# An antibody Fv against an ABM domain-containing protein

An asparagine on a helix is the most distinctive residue of this site on a bacterial ABM domain-containing protein: every heavy-chain CDR of the starting antibody reaches it. The light chain covers the neighbouring helical surface and a nearby strand. None of these binders has been made or assayed, so all structures and binding outcomes are computed predictions.

Target sequence: MYVTELLSWQAKDKVTDQAMVLAVEAMLDDLRSLPGFLFQNLSKDSQDNWVEVYFWRTAEDAHQSNERMANKASLQQLMQLIKPESLKMEVMTPLQDSGFFLKNNISL

Starting design: VH: QVQLVQSGAEVKKPGASVKVSCKASGYTFTNSIMNWVRQATGQGLEWMGWMFVNVDVPGYAQKFQGRVTMTRNTSISTAYMELSSLRSEDTAVYYCARRDGDDDSELGPGMDVWGQGTTVTVSS VL: QSVLTQPPSVSAAPGQKVTISCSGSSSNLRYFSVYWYQQLPGTAPKLLIYSSNKRASGIPDRFSGSKSGTSATLGITGLQTGDEADYYCGTLDFRESLGMVFGGGTKLTVL

In silico complex, binder last:
């Protein structure tokens, strides 16, 4: 069973969408090397909130990722673009899915 | 032996600046994040900021933004913290403390090695 | 006001057990591990506990740590007079852009 991690934030003033996307992309090599990493994407909602979705193999993998990424300059540089008080994070256990990982032989 | 050795005590007047040095030995200096933490007499620990040594990227606590500068010189394995526009409430012991930046470190953001501290006194 | 809340003092006799609490919030302890530091009088802080429950090198097993939700606890059993010190919890905080925040400290007195 995997877990979903949802983050949302607002950008600081004068941060462009391209700057935000590039900052998040700059983390991908660090993220892919982490135990339990399965999936990441970045979107923007209709109210200009940035939303990032992760899938991790376990809740412990999601928790440890916070600690491991905190030692990476890539995440520190992303944090410079974010209004700190706006950041929200939640780790959730899926209650239903479409079976994409199992149907495509992605080991969980 | 992993060690952080700081510069000596300083006495400053209000409005001046102070620059504290922290020399590292016994490990690969560029594989670390150097933190600065201060402690006023009889008070708790207060985080001031950090320096990602390998990429020369500082980050500052909001309280000190605009007054603090953190730098490093990798050729002599030394980190620096400079605090400007000193006030009497800046009187404190200033510590450097490293976080092991090795990708395989199990310590995470733990500050496992601390300097001996540098006393800075700001008095008129 | 410290971001993390600790009791200002605790005391107990040699050989007894104490616990020191550390209370945080959803911007820190909910998602990040706690780190405990011991500061003996006149010395620099020393890392005791990392990753919430792991002892740093050379720390005896009578020191232990735990975390649940936004709260953390340092436990010390078999108290010795040499344990008399200030104890700080610390963690990362989103509101400091993943910088470190500390509790106000707890003075342990061994009577």
């Amino acid at each position: 069973m995997y877990v979903t991690e949802l983050l949302s934030w607002q950008a600081k003033d004068k941060v462009t969408d391209q700057a935000m996307v590039l900052a998040v992309e700059a983390m991908l090599d660090d993220l892919r090397s982490l135990p339990g990493f399965l999936f990441q994407n970045l979107s923007k909602d209709s109210q200009d909130n940035w939303v990032e979705v992760y899938f991790w193999r376990t809740a412990e993998d999601a928790h440890q990722s916070n600690e491991r990424m905190a030692n990476k300059a890539s995440l520190q540089q992303l944090m410079q673009l974010i209004k700190p008080e706006s950041l929200k994070m939640e780790v959730m256990t899926p209650l239903q899915d479409s079976g994409f990982f199992l149907k495509n032989n992605i080991s969980l | 032996q992993v060690q952080l050795v700081q510069s000596g005590a300083e006495v400053k007047k209000p409005g001046a600046s102070v620059k504290v040095s922290c020399k590292a030995s016994g490990y690969t200096f560029t594989n670390s994040i150097m933190n600065w933490v201060r402690q006023a007499t009889g008070q708790g620990l207060e985080w001031m900021g950090w320096m990602f040594v390998n990429v020369d990227v500082p980050g500052y606590a909001q309280k000190f933004q605009g007054r603090v500068t953190m730098t490093r010189n990798t050729s002599i394995s030394t980190a620096y913290m400079e605090l400007s526009s000193l006030r009497s409430e800046d009187t404190a012991v200033y510590y450097c403390a490293r976080r092991d930046g090795d990708d395989d470190s199990e310590l995470g953001p733990g500050m496992d090695v601390w300097g001996q501290g540098t006393t800075v006194t700001v008095s008129s | 006001q410290s971001v993390l809340t600790q009791p200002p003092s605790v005391s107990a006799a040699p050989g007894q057990k104490v616990t020191i609490s550390c209370s945080g919030s959803s911007s820190n302890l909910r998602y990040f591990s706690v780190y405990w530091y011991q500061q003996l009088p006149g010395t620099a802080p020393k890392l005791l506990i990392y990753s919430s429950n792991k002892r740093a090198s050379g720390i005896p097993d009578r020191f232990s740590g735990s975390k649940s939700g936004t709260s953390a606890t340092l436990g010390i059993t078999g108290l010795q007079t040499g344990d008399e010190a200030d104890y700080y919890c610390g963690t990362l905080d989103f509101r400091e852009s993943l910088g470190m925040v500390f509790g106000g400290g707890t003075k342990l007195t061994v009577l």

Binder residues are marked HC (heavy chain) or LC (light chain), and unmarked residues belong to the target. Numbering runs sequentially along each chain and follows no antibody scheme.

## CDR-H2 and the surface around Asn71

Trial 1, HC Phe52Trp/LC Phe32His, is predicted to bind far worse than the starting design. The CDR-H2 tryptophan lies against Asn71, Lys72, Ala73 and Gln76 as the phenylalanine does, and the CDR-L1 histidine keeps the contact with Asn66. Asn71 gains hydrogen bonds to the CDR-H3 backbone but loses HC Ile33. The larger ring may disturb the fit, although the contacts do not explain so large a drop.

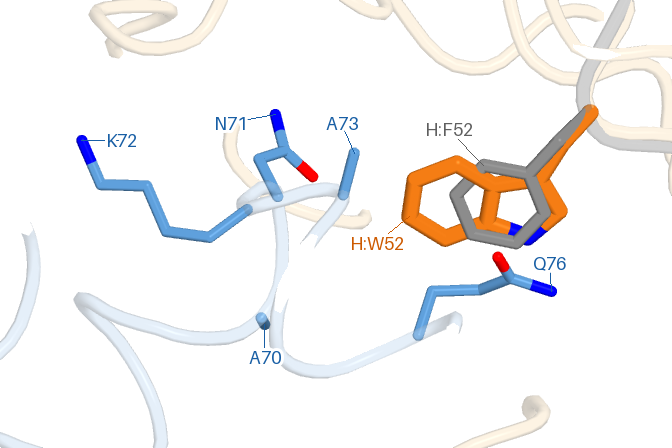
HC Phe52Trp beside Asn71, Lys72, Ala73 and Gln76, with the old binder laid onto the new pose, the old side chain gray, the new one orange and target residues blue. The close-ups each come from a single predicted structure, whose polar contacts are dashed; the text follows the consensus of the predictions, so the two can differ.

In trial 2, HC Val57Leu/HC Gly101Val, the modelled interface improves. The CDR-H2 valine only grazes Gln77, whereas the longer leucine rests on Ala73 and Gln77. In CDR-H3, valine meets Asn71 where glycine has no lasting contact, and LC Tyr31 also picks up Val91. Both swaps add nonpolar surface, so either may help. Both are carried forward in the running best.

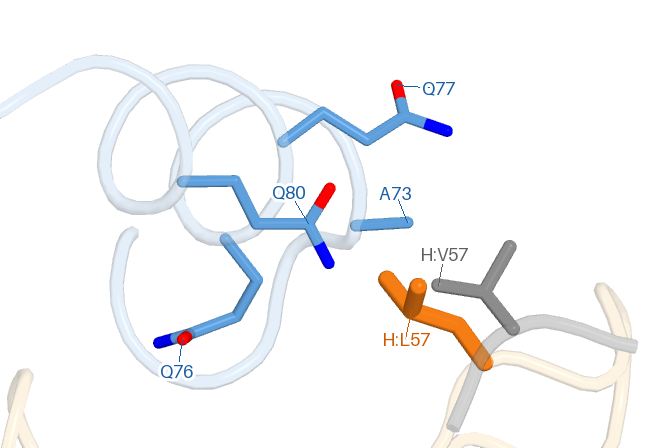
HC Val57Leu with Ala73, Gln76, Gln77 and Gln80.

Trial 3, HC Leu57Pro/HC Arg99His, is predicted to bind worse and is discarded. Proline gives up the leucine's packing, though nearby CDR-H2 residues now reach Ala73 and Gln77. In CDR-H3, histidine keeps the arginine's hydrogen bond to Asn71 but loses the one to the Ala70 backbone, perhaps because it is shorter.

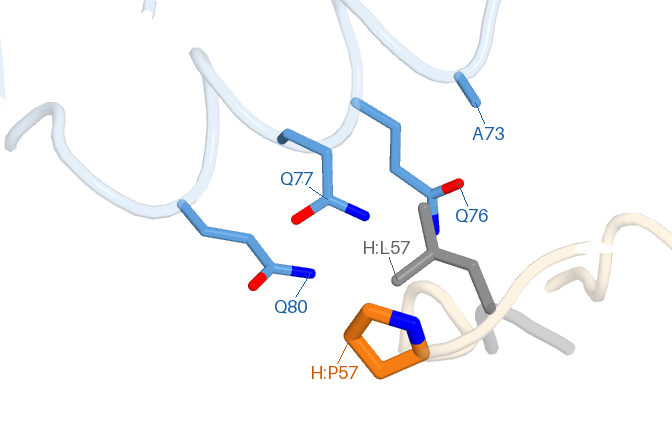
HC Leu57Pro with Ala73, Gln76, Gln77 and Gln80.

## The Glu67 helix and the Pro84 loop

With LC Ser33Thr/LC Ser97Lys in trial 4, the modelled interface deteriorates. The CDR-L1 serine hydrogen-bonds to His63 and Glu67, while threonine holds only Glu67, and LC Tyr31 also loses its backbone bond to His63. In CDR-L3, lysine adds a charge without finding a firm partner. Neither swap is kept.

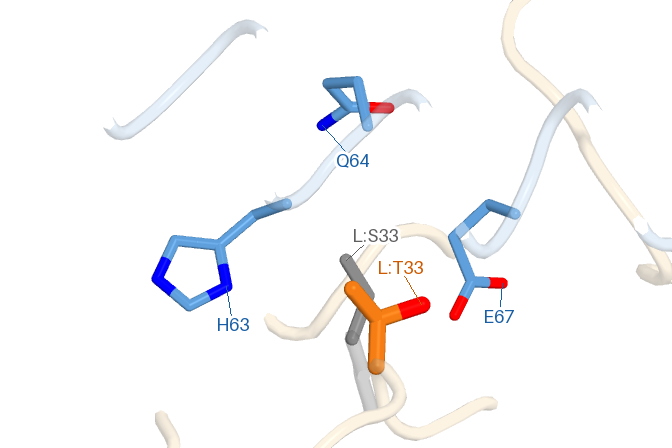
LC Ser33Thr with His63, Gln64 and Glu67.

Trial 5, HC Gly108Lys/LC Arg95Leu, leaves predicted binding about the same, so the running best stands. The CDR-H3 lysine loses glycine's backbone hydrogen bond to Asn71, and HC Arg99 lets go of Ala70. Meanwhile, the CDR-L3 leucine settles on Pro84 and Glu85, which arginine only brushes, and HC Leu107 reaches Gln64 and Arg68. New packing may offset the lost hydrogen bonds.

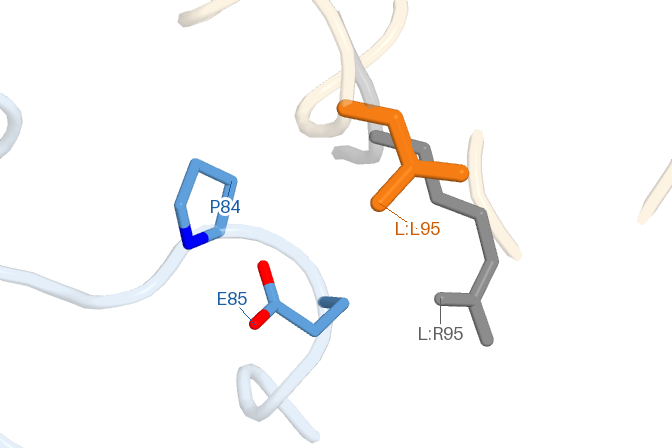
LC Arg95Leu with Pro84 and Glu85.

## The Met89 strand and the heavy-chain contacts

Trial 6, HC Val101Ser/LC Phe94Ile, makes little difference to the modelled interface and is not adopted. Serine largely gives up valine's contact with Asn71, but the backbone of HC Asp100 gains a hydrogen bond there. In CDR-L3, isoleucine covers Leu87 and Met89 as phenylalanine does, suggesting that this hydrophobic patch does not require an aromatic ring.

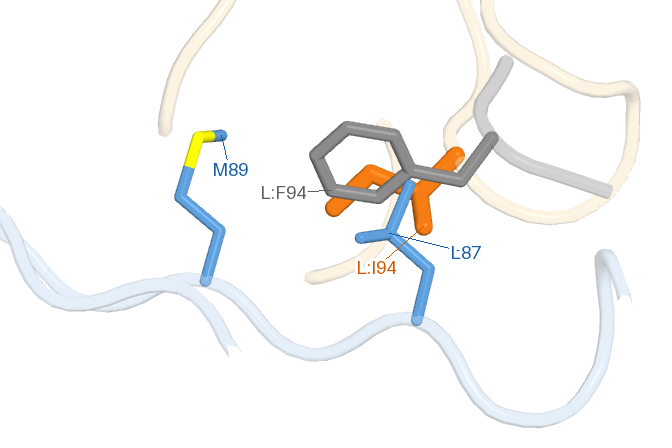
LC Phe94Ile with Leu87 and Met89.

In trial 7, HC Trp50Thr/LC Tyr31Ile, predicted binding is essentially unchanged, and the running best stays. Threonine drops the CDR-H2 tryptophan's contact with Gln76. In CDR-L1, isoleucine still touches Asn66 and Met89 but loses tyrosine's hydrogen bonds to them and its reach to Glu90 and Val91. Neither ring appears essential in this design.

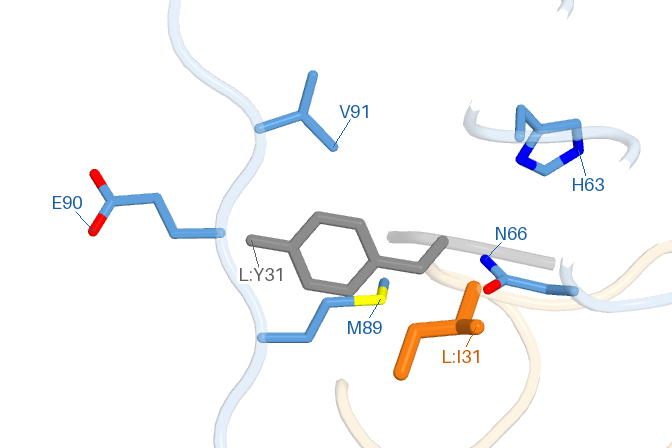
LC Tyr31Ile with His63, Asn66, Met89, Glu90 and Val91.

Trial 8 combines HC Ile33Thr/HC Leu57Ser/LC Phe94Ile and is predicted to bind worse, so it is set aside. The CDR-H1 threonine loses isoleucine's contact with Asn71, and serine trades leucine's packing on Ala73 and Gln77 for a hydrogen bond to Gln76. LC Ile94 keeps Leu87 but not Met89. Because that swap is tolerated in trial 6, the heavy-chain changes are the likelier cause.

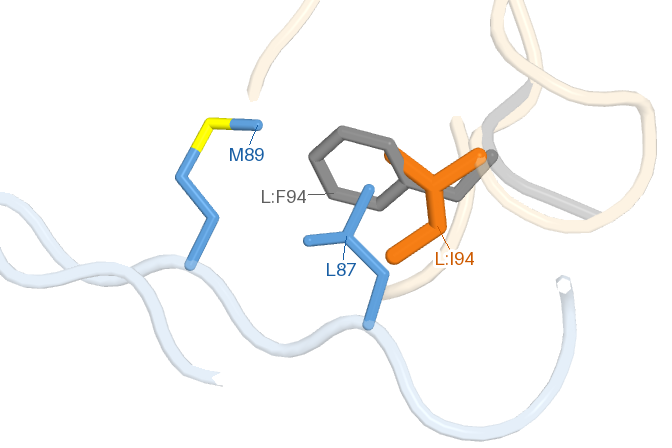
LC Phe94Ile beside Leu87 and Met89.

With HC Phe52Trp/LC Phe94Asp in trial 9, the modelled interface deteriorates sharply, and the pair is dropped. The binder cannot be placed reliably, so its new contacts are unknown. A carboxylate would be a poor partner for the nonpolar Leu87 and Met89, but the tryptophan also features in trial 1, and either swap could be responsible.

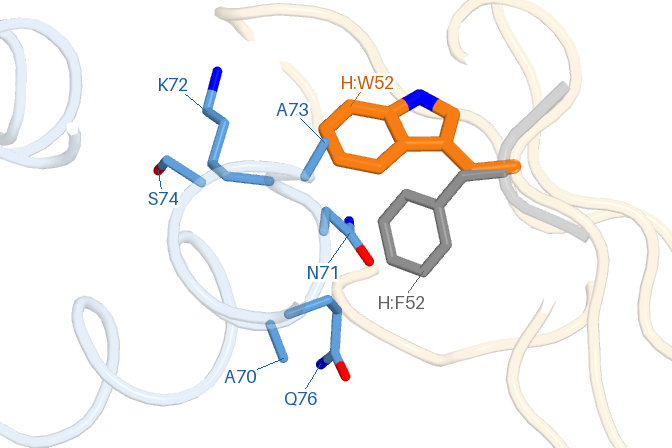
HC Phe52Trp, with the variant laid onto the earlier design's pose, beside Asn71, Lys72, Ala73 and Gln76.

## Gln64, Asn71 and the loops facing them

Trial 10, HC Gly108Lys/LC Ser51Asp, is predicted to bind about as well as the running best and does not replace it. In CDR-L2, aspartate hydrogen-bonds to Gln64, which serine scarcely reaches. As in trial 5, CDR-H3 loses the glycine's bond to Asn71 and the HC Arg99 bond to Ala70, so gain and loss may cancel.

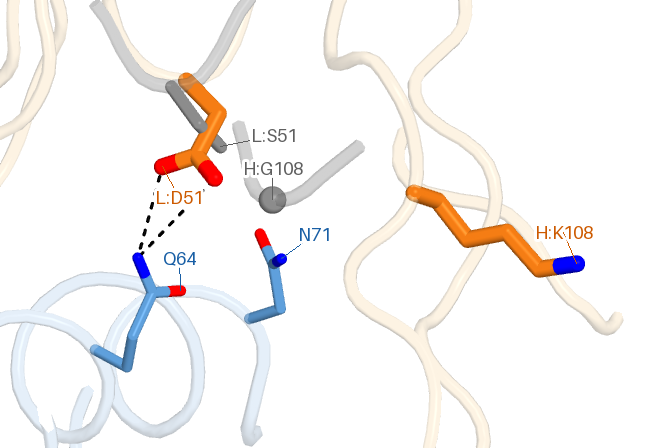
LC Ser51Asp and HC Gly108Lys with Gln64 and Asn71.

Trial 11, HC Ile33Tyr/HC Val101Gly, is predicted to bind worse and is not kept. Tyrosine touches Asn71 as isoleucine does, but the return to glycine removes valine's contact, and HC Phe52 also parts from Asn71. Looser enclosure of the asparagine is a plausible cause. Since trial 6 tolerates losing the valine, the bulky tyrosine may well contribute.

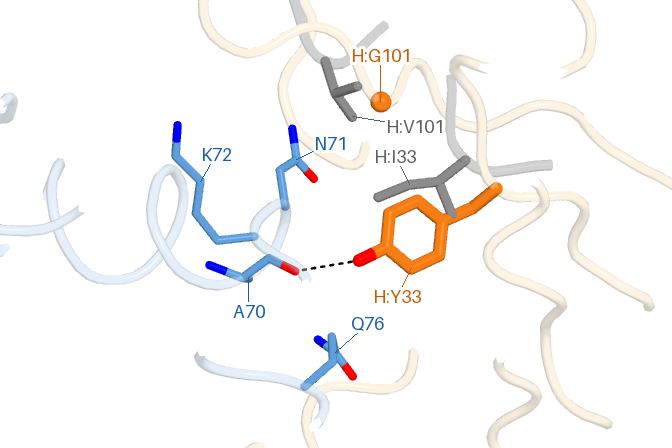
HC Ile33Tyr and HC Val101Gly with Ala70, Asn71, Lys72 and Gln76.

## The light-chain face from Glu60 to Val91

In trial 12, LC Phe94Asn/LC Ser97Pro, the modelled interface deteriorates greatly, and neither swap is retained. Asparagine keeps Leu87 but loses Met89, while LC Tyr31 loses its bond to Asn66 and its packing on Glu90 and Val91. Proline sits more firmly on Met79 and Pro84 than serine does. As in trial 9, a polar group facing the hydrophobic patch is a likely liability.

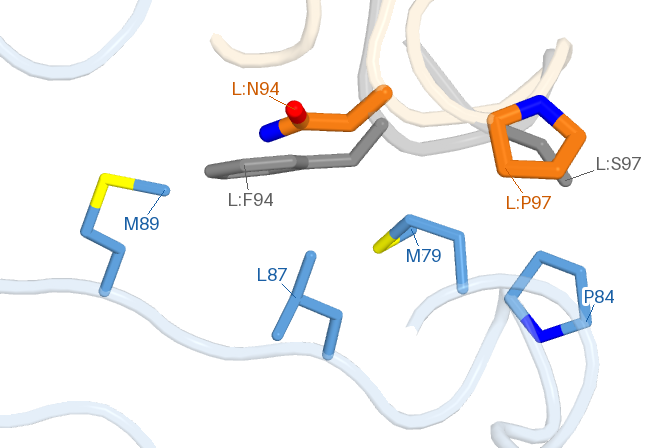
LC Phe94Asn and LC Ser97Pro with Met79, Pro84, Leu87 and Met89.

Trial 13, LC Ser33Tyr/LC Ser97Leu, is predicted to bind better and becomes the running best. Tyrosine gives up serine's side-chain hydrogen bonds to His63 and Glu67, lies along His63, Gln64 and Glu67, and reaches far enough to hydrogen-bond with Glu60. Leucine replaces a barely engaged serine and nestles among the nonpolar Met79, Ile82, Pro84 and Leu87. Nearby, LC Arg95 gains a salt bridge and a backbone hydrogen bond with Glu85. The contributions of the swaps cannot be separated here.

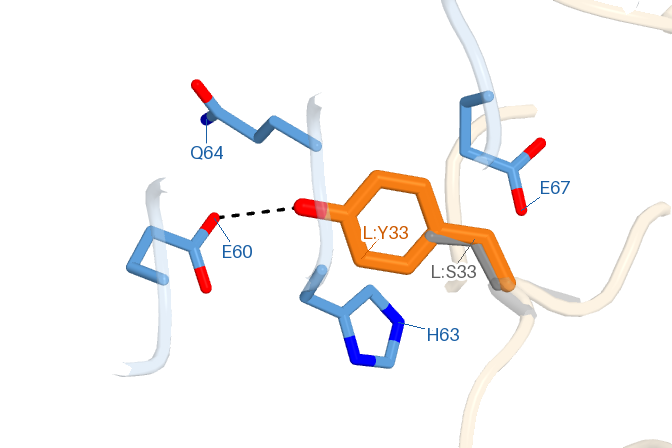
LC Ser33Tyr with Glu60, His63, Gln64 and Glu67.

With HC Val55Trp/LC Tyr31Asn/LC Arg95His, trial 14 is predicted to bind worse, and the running best holds. The CDR-H2 tryptophan makes fuller contact with Ala73 than valine does, but HC Leu57 loses Gln77. Asparagine retains Asn66 and Met89 without tyrosine's reach to Glu90 and Val91. Histidine touches Pro84 and Glu85 but forfeits arginine's salt bridge and backbone bond. Any of these losses could matter.

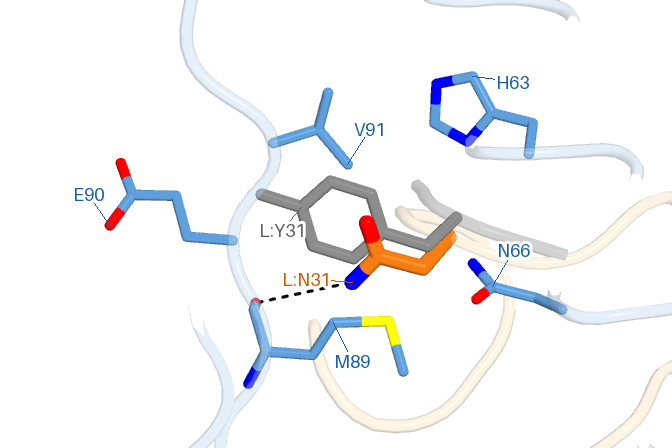
LC Tyr31Asn with His63, Asn66, Met89, Glu90 and Val91.

## Aromatic positions across both chains

In trial 15, HC Trp50Ser/HC Met111Leu/LC Phe94Ile, the modelled interface improves, and all three swaps join the running best. Serine loses tryptophan's contact with Gln76, and isoleucine keeps Leu87 and Lys88 while giving up Met89. HC position 111, in CDR-H3, has no lasting target contact before or after. The contacts do not explain the gain, which might come from how the loops sit within the antibody.

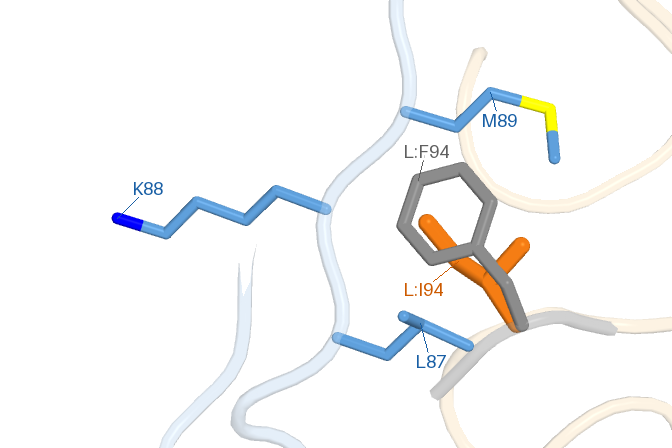
LC Phe94Ile with Leu87, Lys88 and Met89.

Trial 16, HC Phe52Gln/LC Arg30Glu/LC Leu97Phe, is predicted to bind far worse and is discarded. Glutamine touches Ala73 and hydrogen-bonds to its backbone but abandons Asn71, Lys72 and Gln76. LC Phe97 keeps Met79 and Pro84 yet misses Ile82 and Leu87, perhaps because a flat ring fits less well than branched leucine. The CDR-L1 charge reversal leaves only the same glancing contact with His63.

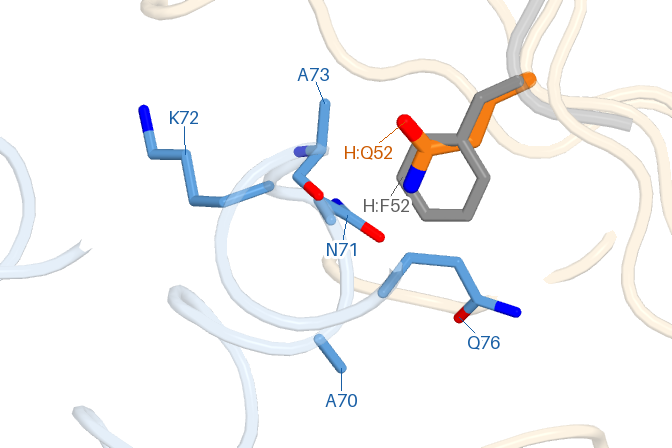
HC Phe52Gln with Ala70, Asn71, Lys72, Ala73 and Gln76.

Trial 17, HC Ile33Ala/LC Tyr33Asn, leaves predicted binding roughly level and is not carried forward. Alanine falls short of Asn71, while HC Leu57 regains Ala73. Asparagine hydrogen-bonds to Glu67 but lacks tyrosine's contacts with Glu60, His63 and Gln64. This tolerance hints that the tyrosine is not the sole source of the gain in trial 13.

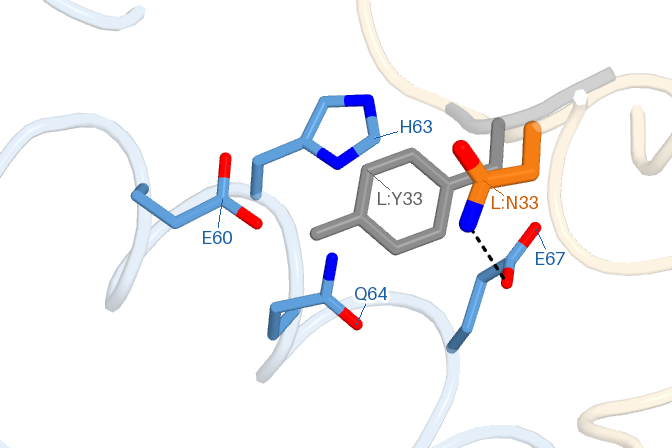
LC Tyr33Asn with Glu60, His63, Gln64 and Glu67.

## The whole interface

The best design overall comes from trial 15 and is predicted to bind far better than the start, with a confidently modelled interface. It carries HC Trp50Ser/HC Val57Leu/HC Gly101Val/HC Met111Leu and LC Ser33Tyr/LC Phe94Ile/LC Ser97Leu.

Final design: VH: QVQLVQSGAEVKKPGASVKVSCKASGYTFTNSIMNWVRQATGQGLEWMGSMFVNVDLPGYAQKFQGRVTMTRNTSISTAYMELSSLRSEDTAVYYCARRDVDDDSELGPGLDVWGQGTTVTVSS VL: QSVLTQPPSVSAAPGQKVTISCSGSSSNLRYFYVYWYQQLPGTAPKLLIYSSNKRASGIPDRFSGSKSGTSATLGITGLQTGDEADYYCGTLDIRELLGMVFGGGTKLTVL

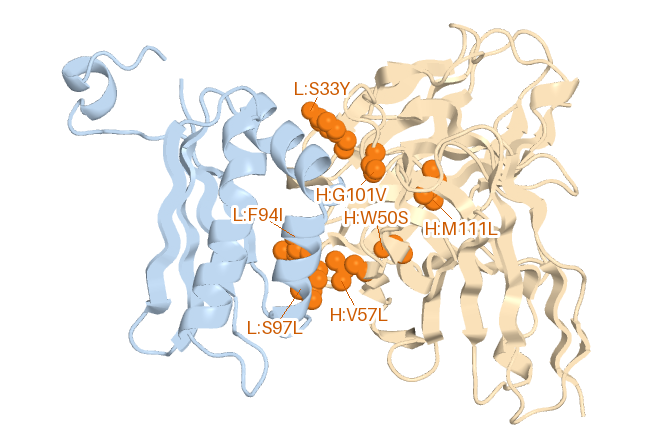
The final complex, with the target pale blue, the binder pale orange and the side chains that differ from the start shown as orange spheres.

## What the target wants from a binder

Every trial combines swaps, so preferences at single positions are inferences. Around Asn71, the predictions favor phenylalanine at HC 52, supported by hydrogen bonds from HC Arg99, a small hydrophobe such as valine at HC 101, and leucine at HC 57 reaching Gln77. Over the nonpolar surface around Met79, Ile82, Pro84 and Leu87, they favor leucine at LC 97 and isoleucine or phenylalanine at LC 94, with LC Arg95 pairing with Glu85 alongside.

Other positions look more permissive. Tyrosine or asparagine at LC 33 can face Glu67, tyrosine or isoleucine at LC 31 can cover Met89, and HC 50 can be small.

The predictions argue against replacing HC Phe52 with tryptophan or glutamine, or putting aspartate or asparagine at LC 94, since every large loss includes at least one of these swaps. Proline or serine at HC 57, and lysine, proline or phenylalanine at LC 97, also appear only in designs predicted to bind worse.